Designing an antibody Fv against a Paenibacillus DUF2642 domain-containing protein

Target sequence: MIEELRIAAMYHQRVILTLQDGDLITGVVEMSTDPTRVKIRCIDGLVWVPYEDIVNVNRLITLH

Starting Fv: VH: QVQLVQSGAEVKKPGSSVKVSCKASGGDFKEGVLHWVRQAPGQGLEWMGEILLRKGRTDYNQRFKGRVTITADESTSTAYMELSSLRSEDTAVYYCAREVYNDDAFLIDIWGQGTLVTVSS VL: DIVMTQTPLSLSVTPGQPASISCRSSQSLLNSNGINDLHWYLQKPGQSPQLLIYEGSNRFSGVPDRFSGSGSGTDFTLKISRVEAEDVGVYYCMQDFQLPYTFGQGTKLEIK

Predicted starting complex, target first:
Amino acid sequence: MIEELRIAAMYHQRVILTLQDGDLITGVVEMSTDPTRVKIRCIDGLVWVPYEDIVNVNRLITLH
Amino acid sequence: QVQLVQSGAEVKKPGSSVKVSCKASGGDFKEGVLHWVRQAPGQGLEWMGEILLRKGRTDYNQRFKGRVTITADESTSTAYMELSSLRSEDTAVYYCAREVYNDDAFLIDIWGQGTLVTVSS
Amino acid sequence: DIVMTQTPLSLSVTPGQPASISCRSSQSLLNSNGINDLHWYLQKPGQSPQLLIYEGSNRFSGVPDRFSGSGSGTDFTLKISRVEAEDVGVYYCMQDFQLPYTFGQGTKLEIK
Repeated sequence: MIEELRIAAMYHQRVILTLQDGDLITGVVEMSTDPTRVKIRCIDGLVWVPYEDIVNVNRLITLH
Repeated sequence: QVQLVQSGAEVKKPGSSVKVSCKASGGDFKEGVLHWVRQAPGQGLEWMGEILLRKGRTDYNQRFKGRVTITADESTSTAYMELSSLRSEDTAVYYCAREVYNDDAFLIDIWGQGTLVTVSS
Repeated sequence: DIVMTQTPLSLSVTPGQPASISCRSSQSLLNSNGINDLHWYLQKPGQSPQLLIYEGSNRFSGVPDRFSGSGSGTDFTLKISRVEAEDVGVYYCMQDFQLPYTFGQGTKLEIK
């Protein structure tokens, strides 16, 4: 799961995060030095998601 | 055009709580992130926390050790910051500020006028 | 917490002369998208802060072109090419690279 987020950040890919409560967060991943959460640039703003709240990561890959 | 109007100045005793309001007008209240930032007299700016308005998610500066609670009421387009167990060093101007999408970035560019909270015996 | 250190803390400038303010962060603010999460604010006397420069070097809408930002990573500079009377106030750098957001101590600009 964290590895999927690192890949998304490295390749500037958008992700869909599924949280433990069933909520979805869509945006661009940014990795920081915070060991407990990931930063997502969402349509709503900058969002900070604890890794422990994430149950699934879907990377949205642009085909060329 | 979004504007933020805050509640008036307050004088509080140590050990009490204060709840500052921040009413938004213009734009869509549910869009963006609302931040709270304070400034002690003659001092710099200190970030206290935020609320993601659409989802109600909050994050706090752990410096405040759980004394801060940020809430929002969509029906009145008003956000609140409550600071409990007040001390004299909590004397400050408290600002609300809104993070909005502009120039391909999410920027904190809209600020309330500030609310002076004085904590004294 | 990311510590933001500004120099100088106070600056007295003759109108029409340049000014330069430095901000140094305790760690790099260059995010994985190649953007510096560093912003500059001006707080004029008796007013709320206002955004001047975002992401290191971009002028916010309505900000005069005599203001410019530069730098990357840990070292950032705000420059005013020709100081005017309306530029008086306290300048703050701020980072949103990670929580908690932190500000520099401020640089007070005065007219000589």

The site lies mostly on the target's strands and loops. The heavy chain meets acidic Asp23 and the stretch from Cys42 to Trp48, while the light chain meets Glu30, Trp48 and basic Arg37, Lys39 and Arg41. Binder residues are always marked heavy or light, and unmarked residues belong to the target. Numbering is sequential along each chain.

All structures and binding outcomes here are computed, not measured. Each round makes its swaps in the best design so far, the incumbent.

Round 1. Following heavy Phe106Ser and light Leu99Pro, the target is predicted to be bound worse than by the incumbent. In CDR-H3, the phenylalanine lies against Cys42, Ile43, Gly45 and Leu46, whereas serine reaches only Leu46. Proline in CDR-L3 still contacts Arg37 and Trp48, so the cost may lie in lost aromatic packing or a constrained backbone.

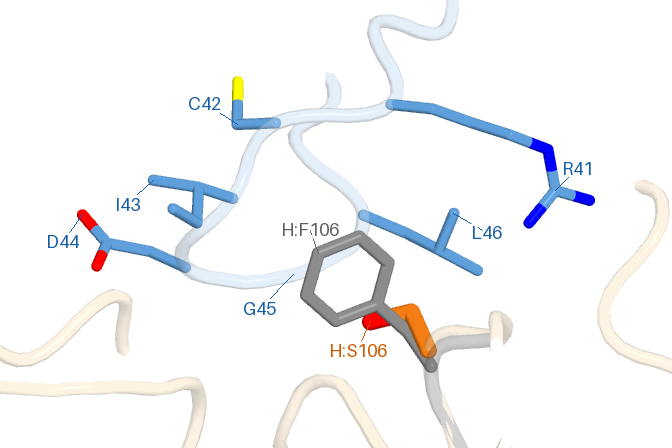
Heavy Phe106Ser beside target Arg41 to Leu46, with the old side chain gray, the new one orange and the target blue. Dashes in these pictures mark polar contacts in a single prediction; the text counts only contacts that most of the models share.

Round 2. The computed verdict on heavy Arg54Asn and light Gln27Thr is reduced binding. In CDR-H2, a salt bridge to Asp44 becomes a hydrogen bond, and in CDR-L1 the shorter threonine loses the hydrogen bond to Thr33. Either change could be responsible.

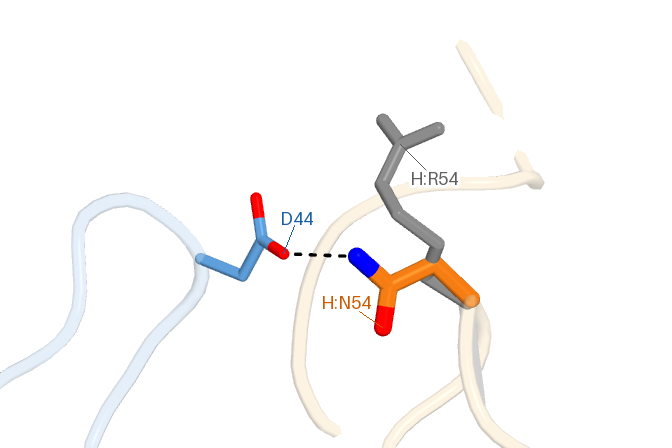
Heavy Arg54Asn beside target Asp44.

Round 3. Judged against the incumbent, the variant with heavy Glu99Thr and heavy Phe106Pro has a modelled hold neither firmer nor looser. Both CDR-H3 positions give up nearly all their contacts. Heavy Tyr101 now meets Gly45 and light Tyr101 hydrogen-bonds to Trp48, which may compensate. The incumbent stays.

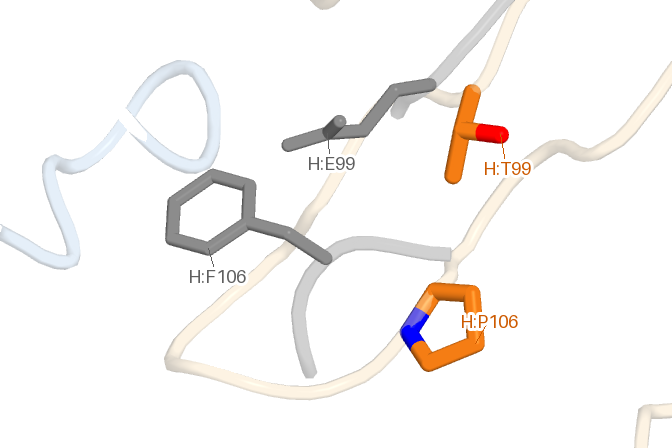
Heavy Phe106Pro and heavy Glu99Thr, with the old binder laid onto the new pose.

Round 4. With heavy Asp59Ser and light Ser32Arg, the target is expected to be bound less well. The CDR-H2 salt bridge to Arg37 disappears. The new CDR-L1 arginine engages His12 and Met31, but light Asn31 releases Glu30 and light Asp37 loses its bridge to Arg41. These losses probably outweigh the gains.

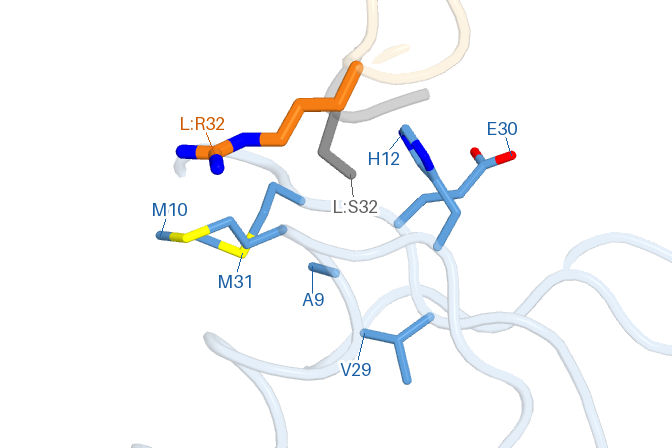
Light Ser32Arg near target His12, Glu30 and Met31.

Round 5. For light Asp37Gly and light Tyr101Leu, the prediction is reduced binding. Glycine removes a CDR-L1 charge uncomfortably close to Glu30, but also its salt bridges to Lys39 and Arg41. Leucine only grazes Trp48, where tyrosine lay against it. Easing the repulsion apparently does not repay these losses.

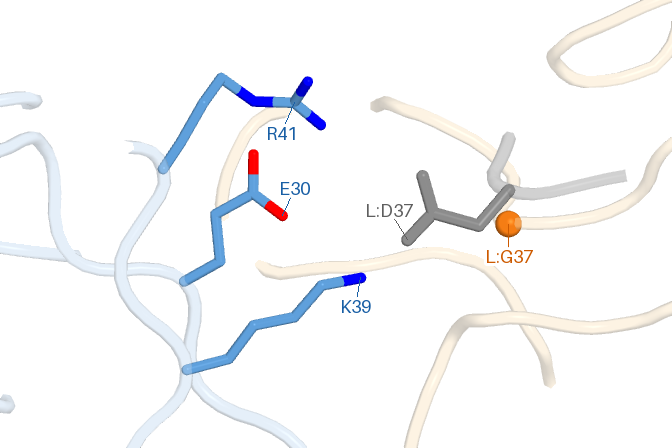
Light Asp37Gly among target Glu30, Lys39 and Arg41.

Round 6. The variant with heavy Val33Ile and heavy Glu99Thr has a firmer predicted hold and becomes the incumbent. One extra carbon lets the CDR-H1 isoleucine rest on Gly45 and Leu46, which valine scarcely reached. Threonine surrenders glutamate's contacts with Leu46, but also removes a negative charge near Asp44. Both closer packing and less repulsion may contribute.

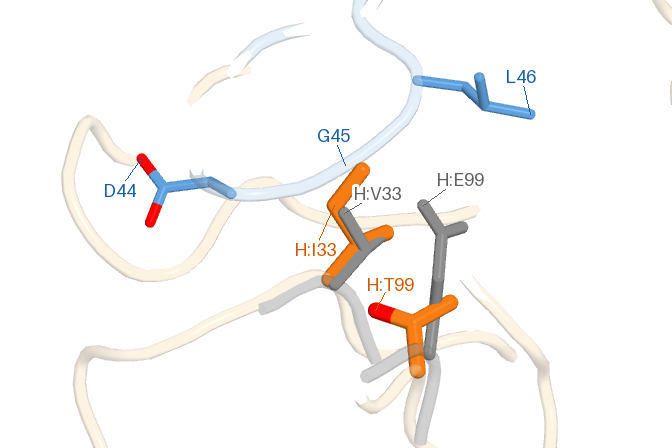
Heavy Val33Ile and heavy Glu99Thr beside target Asp44, Gly45 and Leu46.

Round 7. After light Asp37Tyr and light Leu99Phe, the target is predicted to be bound worse than by the new incumbent. Tyrosine trades the bridges to Lys39 and Arg41 for hydrogen bonds to Glu30 and Arg41, and light Asn33 loses its bonds to His12 and Glu30. Phenylalanine keeps leucine's partners, so the disturbed polar network is a plausible cause.

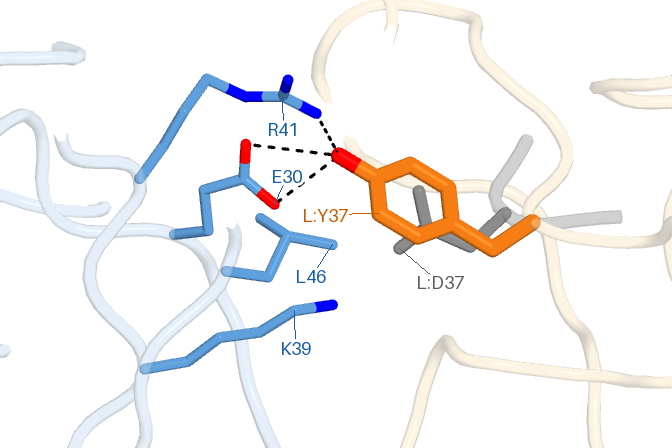
Light Asp37Tyr among target Glu30, Lys39, Arg41 and Leu46.

Round 8. The modelled verdict on heavy Lys55Met and heavy Arg57Phe is weaker binding. These CDR-H2 positions lose salt bridges to Asp23 and Asp53, respectively. Methionine rests against Asp23 and Ile25, and phenylalanine against Val49, but two nonpolar groups seem a poor match for this acidic patch.

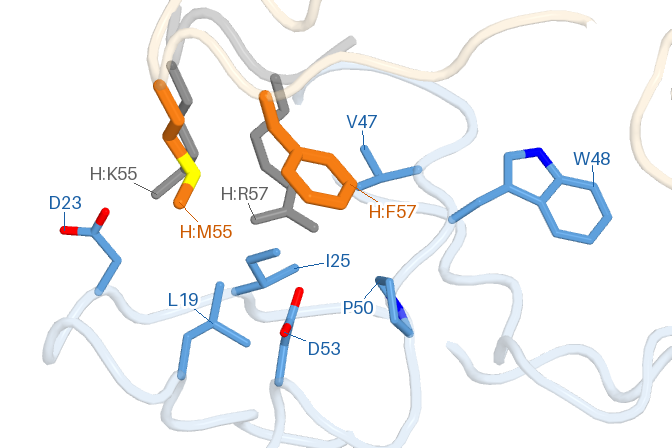
Heavy Lys55Met and heavy Arg57Phe near target Asp23, Ile25 and Asp53.

Round 9. Compared with the incumbent, light Asp96Asn and light Leu99Ala give a looser computed hold. Asparagine stays against Leu46, but its backbone no longer hydrogen-bonds to Lys39. Alanine keeps Trp48 and falls short of Arg37. CDR-L3 thus loses touch with two basic residues, which may explain the decline.

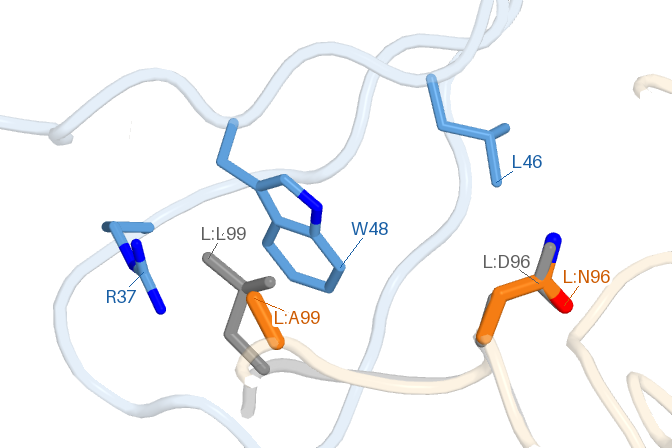
Light Asp96Asn and light Leu99Ala with target Arg37, Leu46 and Trp48.

Round 10. Following heavy Phe106Ser and light Phe60Ala, the target is predicted to be bound better, and both swaps are kept. Serine replaces aromatic packing with hydrogen bonds to the backbone of Ile43 and Asp44, and heavy Gly32, heavy Ile33 and heavy Thr99 all gain contacts with Asp44. Light position 60, in CDR-L2, has no lasting contact either way. The serine made no such bonds in round 1, so its value may depend on the accompanying swaps.

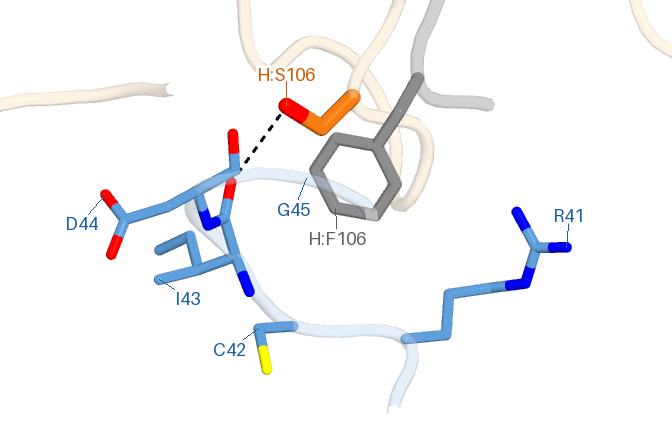
Heavy Phe106Ser beside target Arg41 to Gly45.

Round 11. The computed verdict on heavy Leu52Asp and heavy Arg54Tyr is greatly reduced binding. Leucine's packing against Asp44 and Val47 all but vanishes, and arginine's bridge to Asp44 is gone. CDR-H2 also becomes more negative, which probably disfavors an approach to this acidic loop.

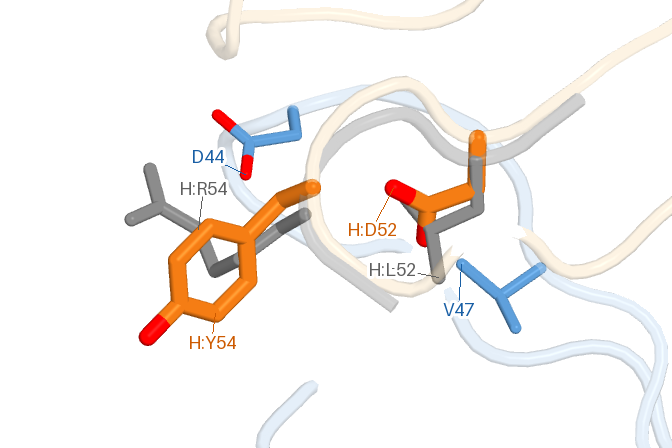
Heavy Leu52Asp and heavy Arg54Tyr with target Asp44 and Val47.

Round 12. The variant carrying heavy Arg54Asn and heavy Ser106Lys has a far looser predicted hold. The Asp44 salt bridge again becomes a hydrogen bond, and lysine finds no stable partner where serine bonded to the target backbone. Heavy Gly32 and heavy Ile33 also release Asp44, suggesting that the whole grip on this loop suffers.

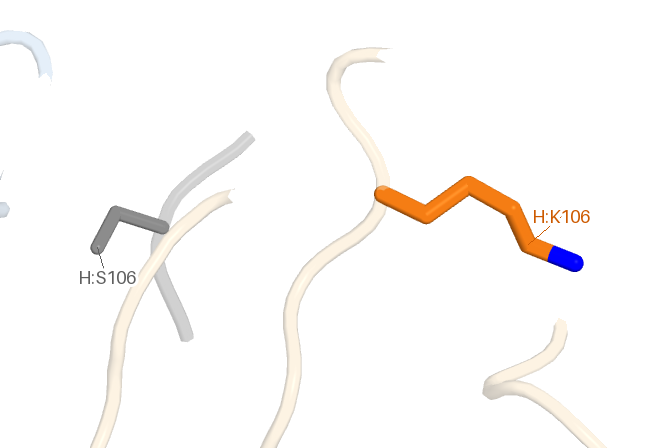
Heavy Ser106Lys, with the old binder laid onto the new pose.

Round 13. With heavy Leu52Tyr and light Leu99Phe, the target is expected to be bound worse. Both rings keep the leucines' partners, and tyrosine even adds a hydrogen bond to Asp44. These contacts do not explain the result, although heavy Ile33 loses its packing against Asp44 and light Asn31 against Glu30.

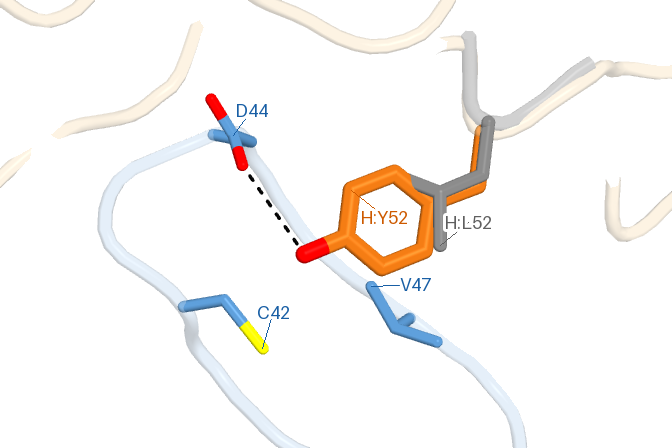
Heavy Leu52Tyr near target Cys42, Asp44 and Val47.

Round 14. For heavy Lys55Asn and light Leu99Glu, the prediction is improved binding, and the pair is carried forward. Where leucine offered only packing, glutamate forms a salt bridge with Arg37 and hydrogen-bonds to Trp48 while still lying against it. Asparagine trades lysine's bridge to Asp23 for a hydrogen bond, and heavy Arg54 takes over that bridge. The design thus seems to gain a charge pair at little cost.

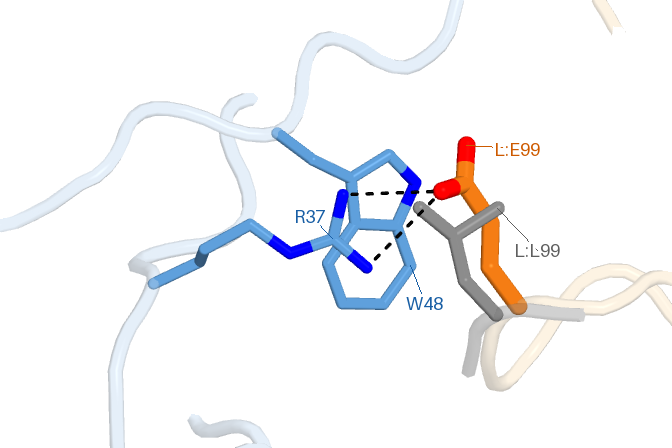
Light Leu99Glu beside target Arg37 and Trp48.

Round 15. Judged against this incumbent, heavy Ser106Arg and light Phe97Tyr give a much looser modelled hold. Tyrosine preserves the CDR-L3 backbone bond to Lys39. Arginine loses serine's bonds to Ile43 and Asp44, and heavy Thr99 loses its bond to Asp44 too, making the heavy swap the likelier cause.

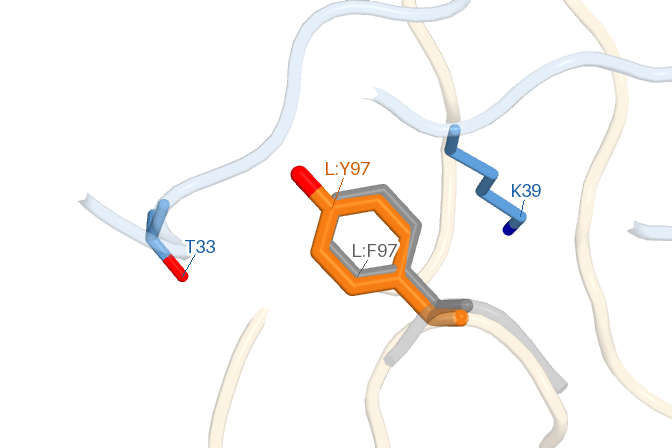
Light Phe97Tyr near target Thr33 and Lys39.

Round 16. After light Asp96Ile and light Glu99Met, the target is predicted to be bound far worse. Isoleucine retains the Lys39 and Leu46 contacts, but methionine merely rests on Trp48, without the hydrogen bond or the Arg37 bridge. Removing two acids opposite a basic surface is probably costly.

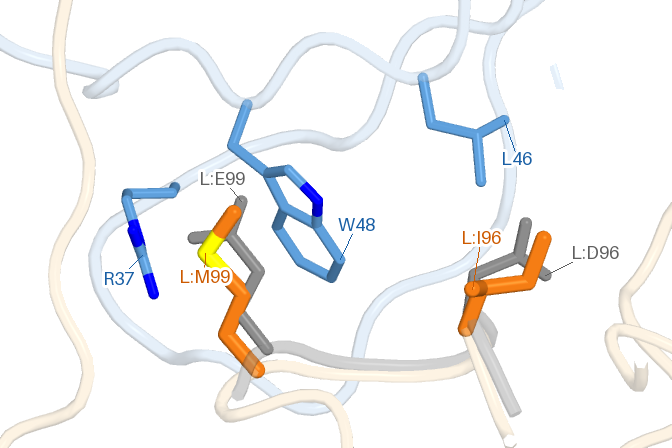
Light Asp96Ile and light Glu99Met with target Arg37, Leu46 and Trp48.

Round 17. The computed verdict on heavy Asn55Lys and heavy Ser106Val is essentially unchanged binding, so the incumbent stays. Lysine takes the Asp23 bridge and a bond to the Leu24 backbone from heavy Arg54. Valine lacks serine's hydrogen bonds but touches Gly45, and heavy Ile33 gains a backbone bond to Asp44. The exchanges appear to balance.

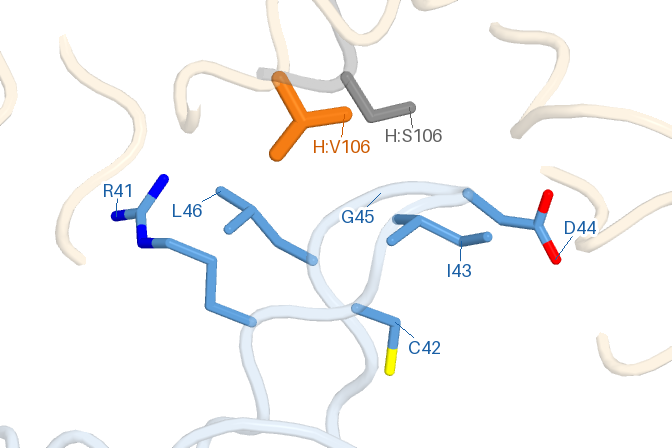
Heavy Ser106Val beside target Arg41 to Leu46.

Round 18. The variant with heavy Ile33Val and heavy Asn55Arg has a far looser predicted hold. Valine keeps Gly45 but exchanges packing against Asp44 for a backbone bond, while heavy Gly32 and heavy Leu52 lose their Asp44 contacts. Arginine bridges to Asp23 at the expense of heavy Arg54. A poorer fit around Asp44 is plausible, though the contacts hardly explain so large a drop.

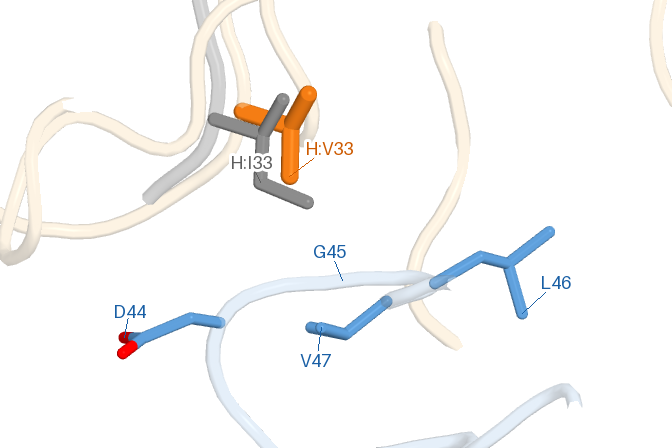
Heavy Ile33Val beside target Asp44 to Val47.

The best design is that of round 14, predicted to bind far better than the start. Its heavy chain carries Val33Ile, Lys55Asn, Glu99Thr and Phe106Ser, and its light chain Phe60Ala and Leu99Glu.

Final Fv: VH: QVQLVQSGAEVKKPGSSVKVSCKASGGDFKEGILHWVRQAPGQGLEWMGEILLRNGRTDYNQRFKGRVTITADESTSTAYMELSSLRSEDTAVYYCARTVYNDDASLIDIWGQGTLVTVSS VL: DIVMTQTPLSLSVTPGQPASISCRSSQSLLNSNGINDLHWYLQKPGQSPQLLIYEGSNRASGVPDRFSGSGSGTDFTLKISRVEAEDVGVYYCMQDFQEPYTFGQGTKLEIK

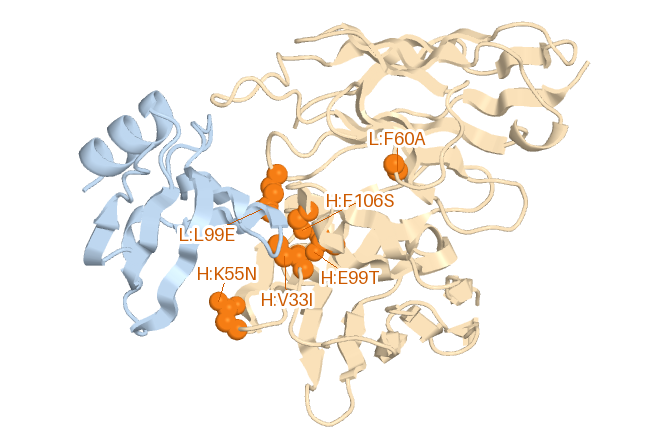
The final complex, with the target pale blue, the binder pale orange and side chains that differ from the start as orange spheres.

Because the swaps come in pairs, preferences at single positions remain inferences. Around the target's Ile43 to Gly45, the predictions favor aliphatic packing from heavy Ile33 and heavy Leu52, with the small hydroxyl side chains of heavy Thr99 and heavy Ser106 bonding to the backbone. Opposite Asp21, Asp23, Asp44 and Asp53 they favor positive charge from heavy Arg54 and heavy Arg57, with neutral asparagine sufficient at heavy 55.

Opposite Arg37, Lys39 and Arg41 they favor acids at heavy 59 and light 37, 96 and 99, the last a glutamate that also engages Trp48. Light Asn31 and light Asn33 supply hydrogen bonds to Glu30. The predictions disfavor long basic side chains at heavy 106, aromatic rings at heavy 52 or light 99, and stripping charge from heavy 54 or from the acids that face the basic patch.